Side-chain changes in a minibinder against Immunity protein 50

The target was Immunity protein 50 from Bacteroidales, or possibly one domain of it.

Target sequence: MWSIIDGKEKVEKLYNGILPDLESIYIHEFTIITGEDIELDIRFDIKDMPKDMPSKWIERKINTVQFVFGFLSVKFIEFNIDEDFKKECILKSEKIAIDKNKITIISSEGKVELSFLSKWSYIKSMSGYQQD

Starting binder, 66 residues: GLIIEPTPNALRIKVEKPVKVVNKIIKTKKGDKEIKIVLRKDKKGRNVIRIRFFGPGEKDNDDDDN

Here is the predicted structure of the unmutated complex.
């Protein structure tokens, strides 16, 4: 997944060169923006904290990292959300061709909940917060 | 267009083309879980579809009223 994410260097710096895996994410929101082109944002949490947390994060007792990944030139969005949708998911990517990646979100039970094609993807935001 | 198709145990959304979106709030709930779908236009006139998931004990603190 990280191989296709523009802006991952700030995550690498925070995690001391070892990027967290995206095989146990907690999804809060999908945002689809339709206009001349289609954009999709995914807002999610991970519980894997950096080993050398910033001092302000330690003072604030930060235990969760939240990302917003932005995806541009999005096509063929397919949601399959049911009543049993679980937030804990796996975020995967596959390079199909130059300028074409397939993004999938897979439930803990192996069901594909979301899939789409995207040309370019980036980190829109990264923040820490305390989750009860 | 935007196609929202409820199926048994699922809500299917397909976006194949730019769509005309009106302000709309769609909520579904199963036990302590809630899915909120907001269809709005942003300040640039683009169609925005937000799909939010709330687990047990989580609150919708966002005011999406029209």
């Amino acid at each position: 997944m990280w191989s296709i994410i523009d802006g991952k260097e700030k995550v690498e710096k925070l995690y001391n060169g070892i990027l967290p895996d995206l095989e146990s994410i907690y999804i809060h929101e999908f945002t689809i923006i339709t206009g001349e082109d289609i954009e999709l944002d995914i807002r999610f949490d991970i519980k894997d904290m950096p080993k050398d947390m910033p001092s302000k994060w330690i003072e604030r007792k930060i235990n969760t990292v939240q990302f917003v990944f932005g995806f541009l030139s999005v096509k063929f969005i397919e949601f399959n959300i049911d009543e049993d949708f679980k937030k804990e998911c796996i975020l995967k990517s596959e390079k199909i061709a130059i300028d074409k990646n397939k993004i999938t979100i897979i439930s803990s039970e192996g069901k594909v909940e979301l899939s789409f094609l995207s040309k370019w993807s980036y980190i829109k935001s990264m923040s820490g917060y305390q989750q009860d | 267009g935007l196609i929202i198709e409820p199926t048994p145990n699922a809500l299917r959304i397909k976006v194949e083309k730019p769509v005309k979106v009106v302000n709309k709030i769609i909520k579904t709930k199963k036990g302590d879980k809630e899915i909120k779908i907001v269809l709005r236009k942003d300040k640039k006139g683009r169609n925005v579809i937000r799909i939010r998931f709330f687990g047990p004990g989580e609150k919708d603190n966002d005011d999406d009223d029209n």

The site lay mainly along two stretches of target strand, Tyr26 to Thr34 and Ile77 to Asp82, and the loop running on to Lys87. It mixed hydrophobic side chains with charged ones, mostly acidic. The binder strand containing Arg46 to Phe53 paired with the first stretch through backbone hydrogen bonds, while binder Leu11 and Ile13 lay along the second.

All structures and shifts in binding described here came from computation, not experiment. Each round changed the best binder so far, called the template.

1. Phe53Met with Gly55Ile was predicted to weaken binding greatly. Binder Phe53 had rested among target Ile27, Phe30, Ile81 and Phe85, while Gly55, in the following loop, grazed target Lys87. The variant could not be placed reliably. Lost aromatic packing or a crowded, stiffer loop could have been responsible, and neither change was kept.

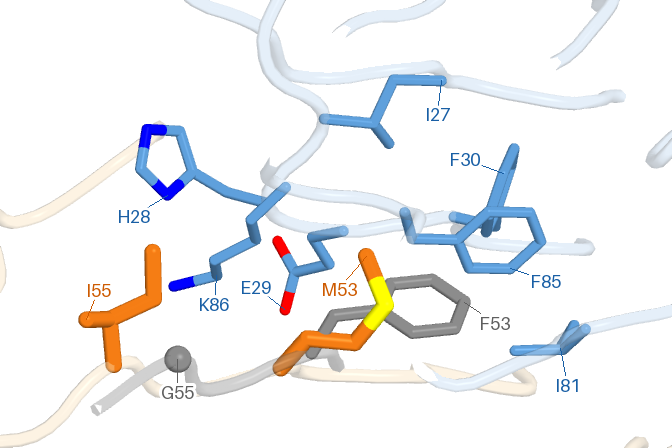
Phe53Met and Gly55Ile near target Ile27, Phe30, Ile81 and Phe85, with old side chains gray, new ones orange and target residues blue. Here and below, any dashes link polar atoms that lie close in one sampled model; the discussion ignores those that don't recur across predictions.

2. Ile13Val with Ile49Leu left predicted binding about level. Valine still met target Phe79, and leucine kept the backbone hydrogen bond to target Ile32 while adding packing against it. Both strand positions seemed to tolerate a similar aliphatic residue, and the template stood.

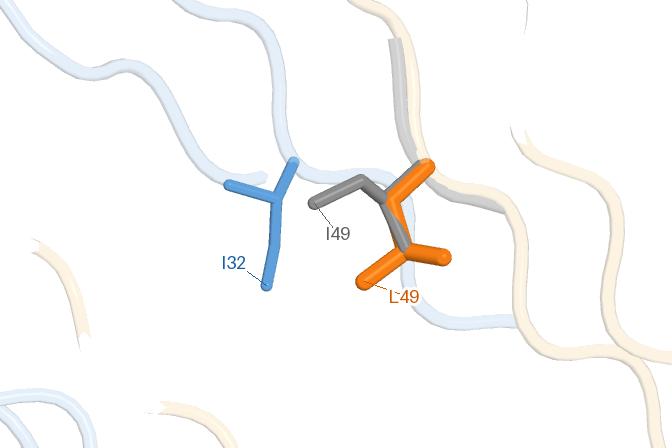
Ile49Leu beside target Ile32.

3. Phe53Gln was predicted to impair binding and was dropped. No dependable bound arrangement emerged. A polar amide was probably a poor substitute for a phenyl ring among the target's isoleucines and phenylalanines.

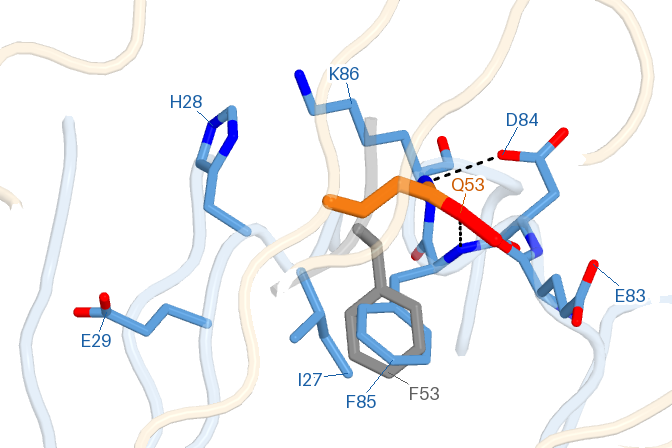
Phe53Gln with target Ile27, His28, Glu29 and Phe85.

4. With Ile51Ala and Gly55Ala, the modelled interface deteriorated sharply. Binder Ile51 had paired with the backbone of target Phe30 and leaned on target Phe79; the variant's position was uncertain. Alanine may have left a hydrophobic gap, although the loss of the flexible glycine could also have mattered. Both were discarded.

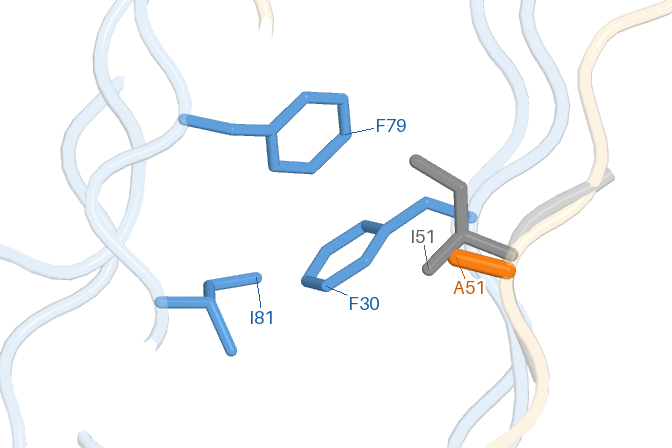
Ile51Ala near target Phe30, Phe79 and Ile81.

5. Ile51Val made little difference to predicted binding and was not adopted in this round. The backbone bond to target Phe30 survived, and side-chain packing moved from target Phe79 to Phe30. Valine, beta-branched like isoleucine and well suited to strands, apparently offered enough bulk.

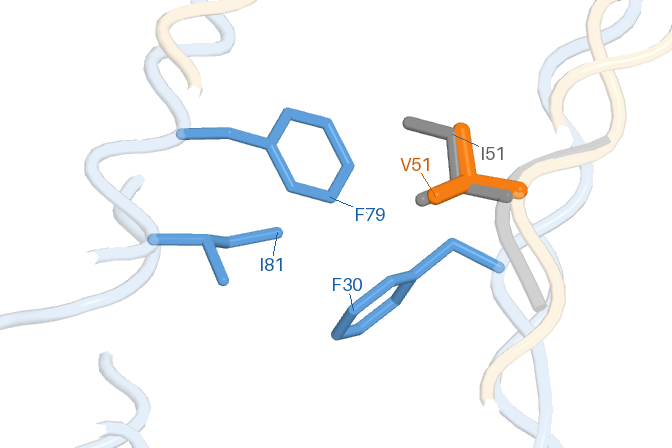
Ile51Val near target Phe30, Phe79 and Ile81.

6. Arg46Asn with Ile49Ser made the design much less likely to bind, by the model, and the template stayed. Binder Arg46 had lain against target Ile33 and formed a salt bridge with target Glu39, while Ile49 paired with target Ile32. The new contacts were unresolved, so the lost charge and the lost strand-favoring isoleucine both remained plausible causes.

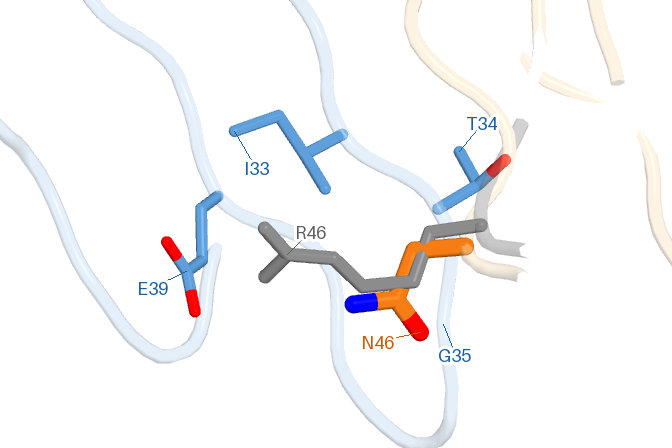
Arg46Asn with target Ile33, Thr34 and Glu39.

7. Arg52Asn was predicted to diminish binding severely and was set aside. The arginine had packed against target Glu29 and paired with its charge, despite the nearby positive target Arg43. The variant had no trustworthy placement; a short, neutral side chain presumably could not replace that contact.

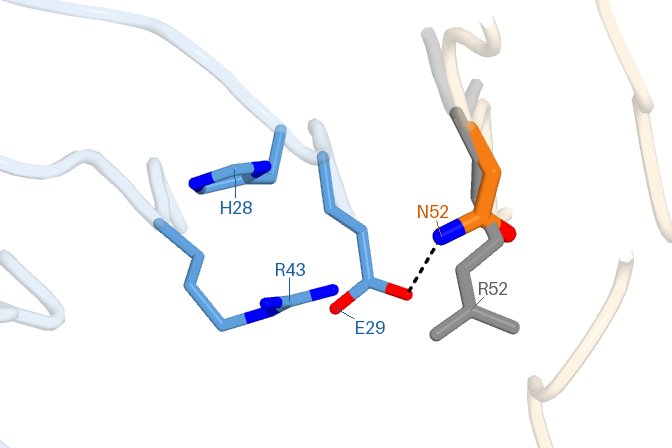
Arg52Asn beside target His28, Glu29 and Arg43.

8. Arg52Trp was also predicted to weaken binding greatly, leaving the template in place. Again the binder could not be positioned with confidence. Bulk alone seemed no substitute for a long, flexible, positive side chain beside target Glu29.

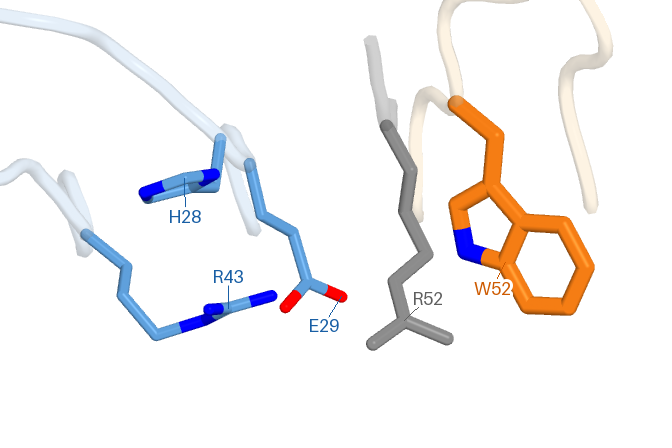
Arg52Trp beside target His28, Glu29 and Arg43.

9. Ala10Asn with Phe53Trp was predicted to impair binding and was not kept. Binder Ala10 had sat against target Asp82, and the variant gave no reliable complex. Tryptophan may have been too large for the hydrophobic patch, but its effect could not be separated from the asparagine's.

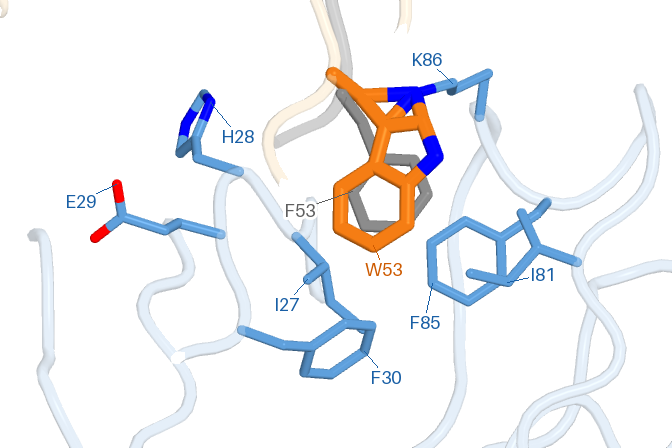
Phe53Trp among target Ile27, Phe30, Ile81 and Phe85.

10. Under Ala10Arg and Phe53His, the modelled interface deteriorated badly, and both were dropped. Arginine might have complemented target Asp82, but there was no credible structure to show it. Either its size or histidine's polarity in the hydrophobic patch could have caused the loss.

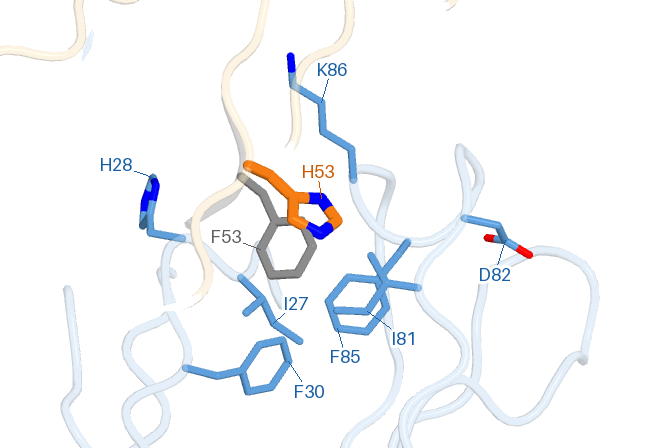
Phe53His among target Ile27, Phe30, Ile81 and Phe85.

11. Asp42Leu with Arg50Asn was predicted to diminish binding greatly, so the template remained. Binder Asp42 had only brushed target Ile33, whereas Arg50 formed a salt bridge with target Glu29 and lay over target Thr31. Arg50 thus had more to lose, but with paired changes and no settled placement, the cause stayed open.

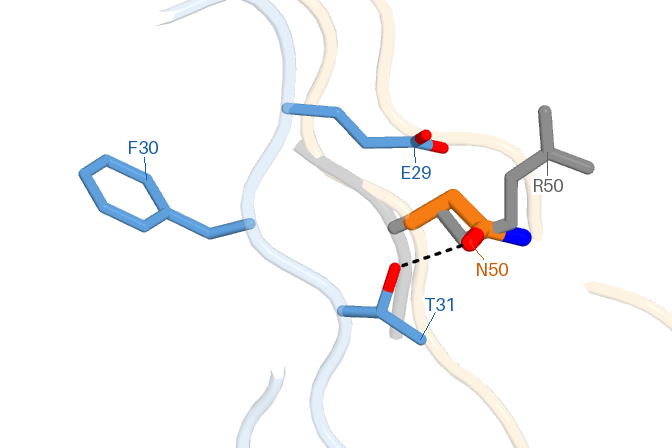
Arg50Asn with target Glu29, Phe30 and Thr31.

12. Pro18Ser with Lys33Ile was predicted to improve binding, and the pair entered the template. Loop position 18 made no lasting target contact before or after. Strand residue Lys33 had skimmed target Asp84, Phe85 and Lys86, whereas isoleucine packed against target Lys87. Removing a positive charge near these lysines may have helped, though neither change was tested alone. Elsewhere, binder Glu58 gained a hydrogen bond to target Tyr26, and binder Arg52 lost its salt bridge in this structure.

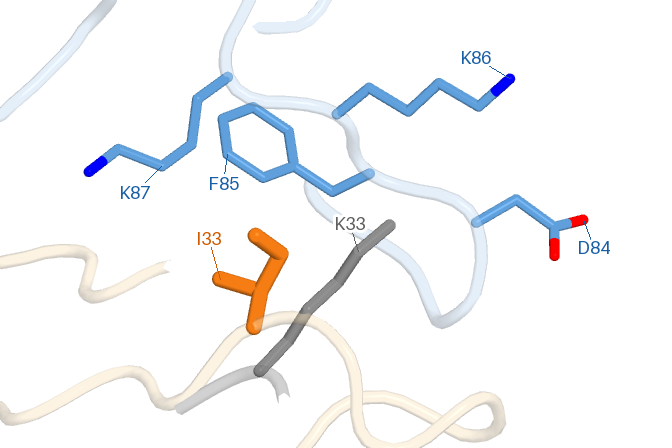
Lys33Ile beside target Asp84, Phe85, Lys86 and Lys87.

13. Lys30Ile was predicted to boost binding greatly and was carried forward. In the current template, this strand lysine had scarcely reached target Glu83 and Asp84. Isoleucine settled against target Asp82 and Glu83, and binder Val15 gained packing and a backbone hydrogen bond with target Ile77. Close packing and longer strand pairing seemed to be worth more than a loosely placed opposite charge.

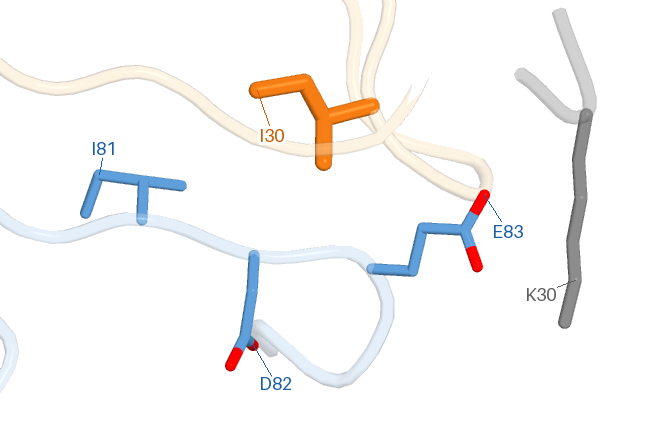
Lys30Ile near target Ile81, Asp82 and Glu83, with the old binder laid onto the new pose.

14. Ala10Ser with Ile51Val was predicted to strengthen binding and gave the next template. Serine, like alanine, only grazed target Ile81 and Asp82. Valine kept its hold on target Phe30 but left target Phe79, while binder Leu11 gained packing against target Phe79 and Ile81. Binder Arg50 lost its salt bridge. Because valine alone had been neutral on an earlier template, the gain could have reflected serine, the new background or their combination.

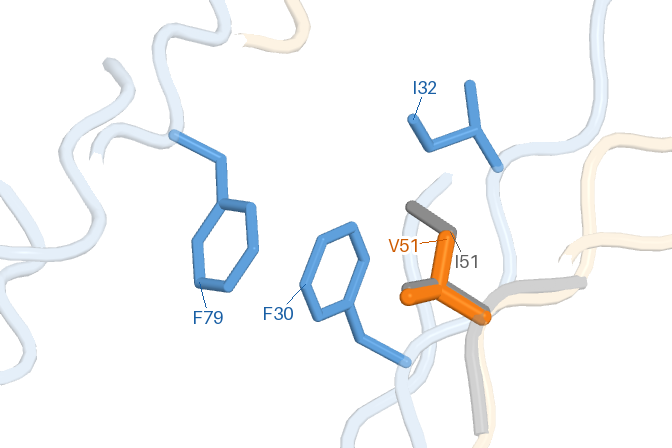
Ile51Val with target Phe30, Ile32 and Phe79.

15. After Ile13Val and Ser18Thr, predicted binding was essentially unchanged, and the template stood. Valine preserved the backbone bond and packing with target Phe79. Threonine traded serine's hydrogen bond to the backbone of target Gly35 for contact with target Thr34 and Asp37, apparently an even exchange.

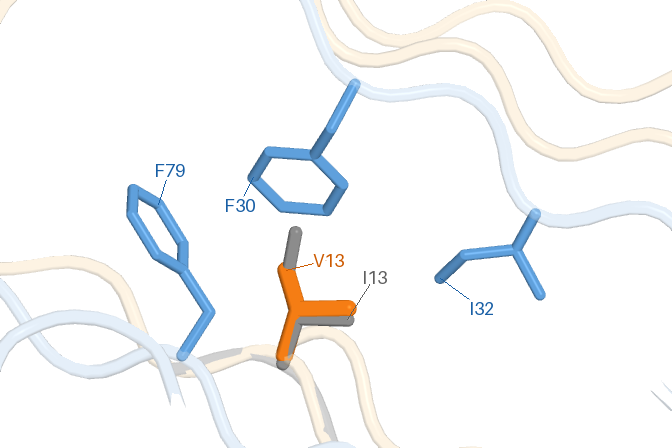
Ile13Val with target Phe30, Ile32 and Phe79.

16. Arg52Glu with Phe53Tyr made the design less likely to bind, by the model, and was rejected. Binder Arg52 had formed its salt bridge with target Glu29 in this template; glutamate put like charges together instead. Tyrosine still met target Phe30 and Phe85 but lost target Ile27 and Phe79 while gaining other contacts. Repulsion was a plausible cause, though the added hydroxyl may have contributed.

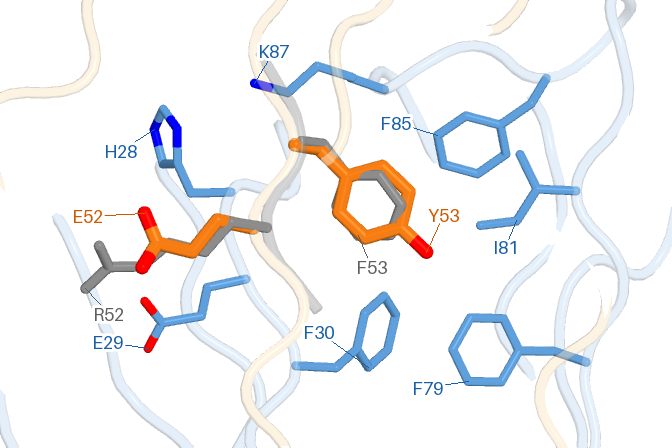
Phe53Tyr and Arg52Glu near target Glu29, Phe30, Phe85 and Lys87.

17. With Ile13Leu and Phe53Leu, the modelled interface held roughly steady, and neither was adopted. Binder Leu13 maintained the contacts with target Phe79. Leu53 kept the backbone bonds and packed against target Ile27, Phe85 and Lys87, though no longer against target Phe30 or Phe79. An aromatic ring therefore seemed dispensable, at least in this template.

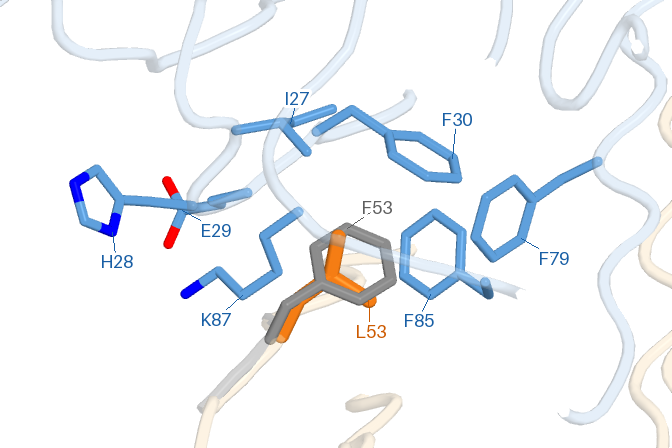
Phe53Leu among target Ile27, Phe30, Phe79, Phe85 and Lys87.

18. Ser18Ala had no appreciable effect on predicted binding, so serine stayed. Alanine gave up the hydrogen bond to target Gly35 and made only glancing contact nearby, suggesting that this bond contributed little.

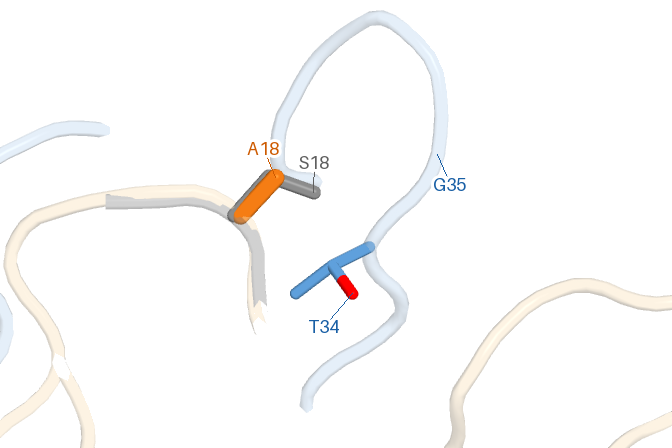
Ser18Ala beside target Thr34 and Gly35.

19. Glu34Arg was predicted to impair binding severely and was not kept. Neither side chain at this strand position had a persistent target contact, so direct contacts did not explain the result. The binder shifted, however, and its Ile13 and Val15 lost their backbone bonds to target Phe79 and Ile77. The charge reversal may have acted through the binder's own structure.

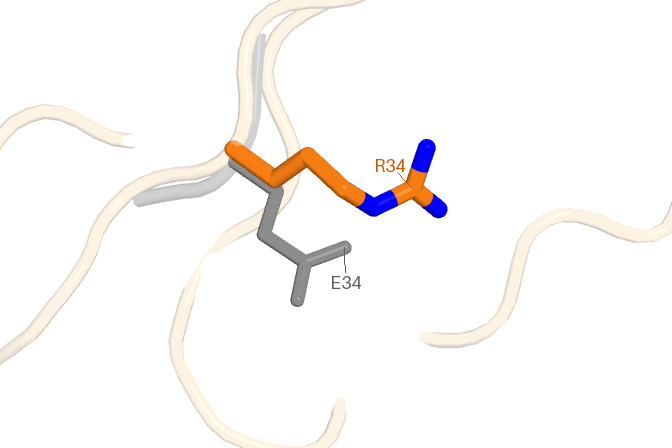
Glu34Arg, with no target residue close enough to be drawn.

The best design was the template from round 14, carrying Ala10Ser, Pro18Ser, Lys30Ile, Lys33Ile and Ile51Val. Its interface was modelled with confidence, and it was predicted to bind far better than the starting binder.

Final sequence: GLIIEPTPNSLRIKVEKSVKVVNKIIKTKIGDIEIKIVLRKDKKGRNVIRVRFFGPGEKDNDDDDN

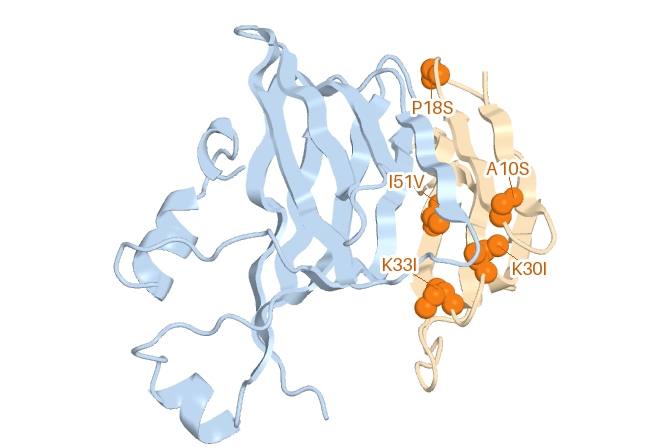
The whole final complex, with the target pale blue, the binder pale orange and side chains that differ from the start as orange spheres.

Overall, the predictions favored a binder that paired its backbone with both target strands, through binder positions 47, 49, 51 and 53 on one side and 11, 13 and 15 on the other. Aliphatic side chains suited positions 11, 13, 15, 49 and 51, with conservative swaps tolerated at 13, 49 and 51. Position 53 favored phenylalanine against the target's hydrophobic patch, with leucine tolerated. Isoleucine was preferred to lysine at 30 and, on the evidence of a paired change, perhaps at 33. Arginine suited position 52 beside target Glu29, and probably 46 and 50 too, while loop position 18 accepted several small residues.

The predictions argued against glutamine at binder position 53, asparagine or tryptophan at 52, and arginine at 34. Less certainly, because they came in pairs, they also disfavored methionine, histidine, tryptophan or tyrosine at 53, glutamate at 52, very small residues at 49 or 51, and replacing Gly55.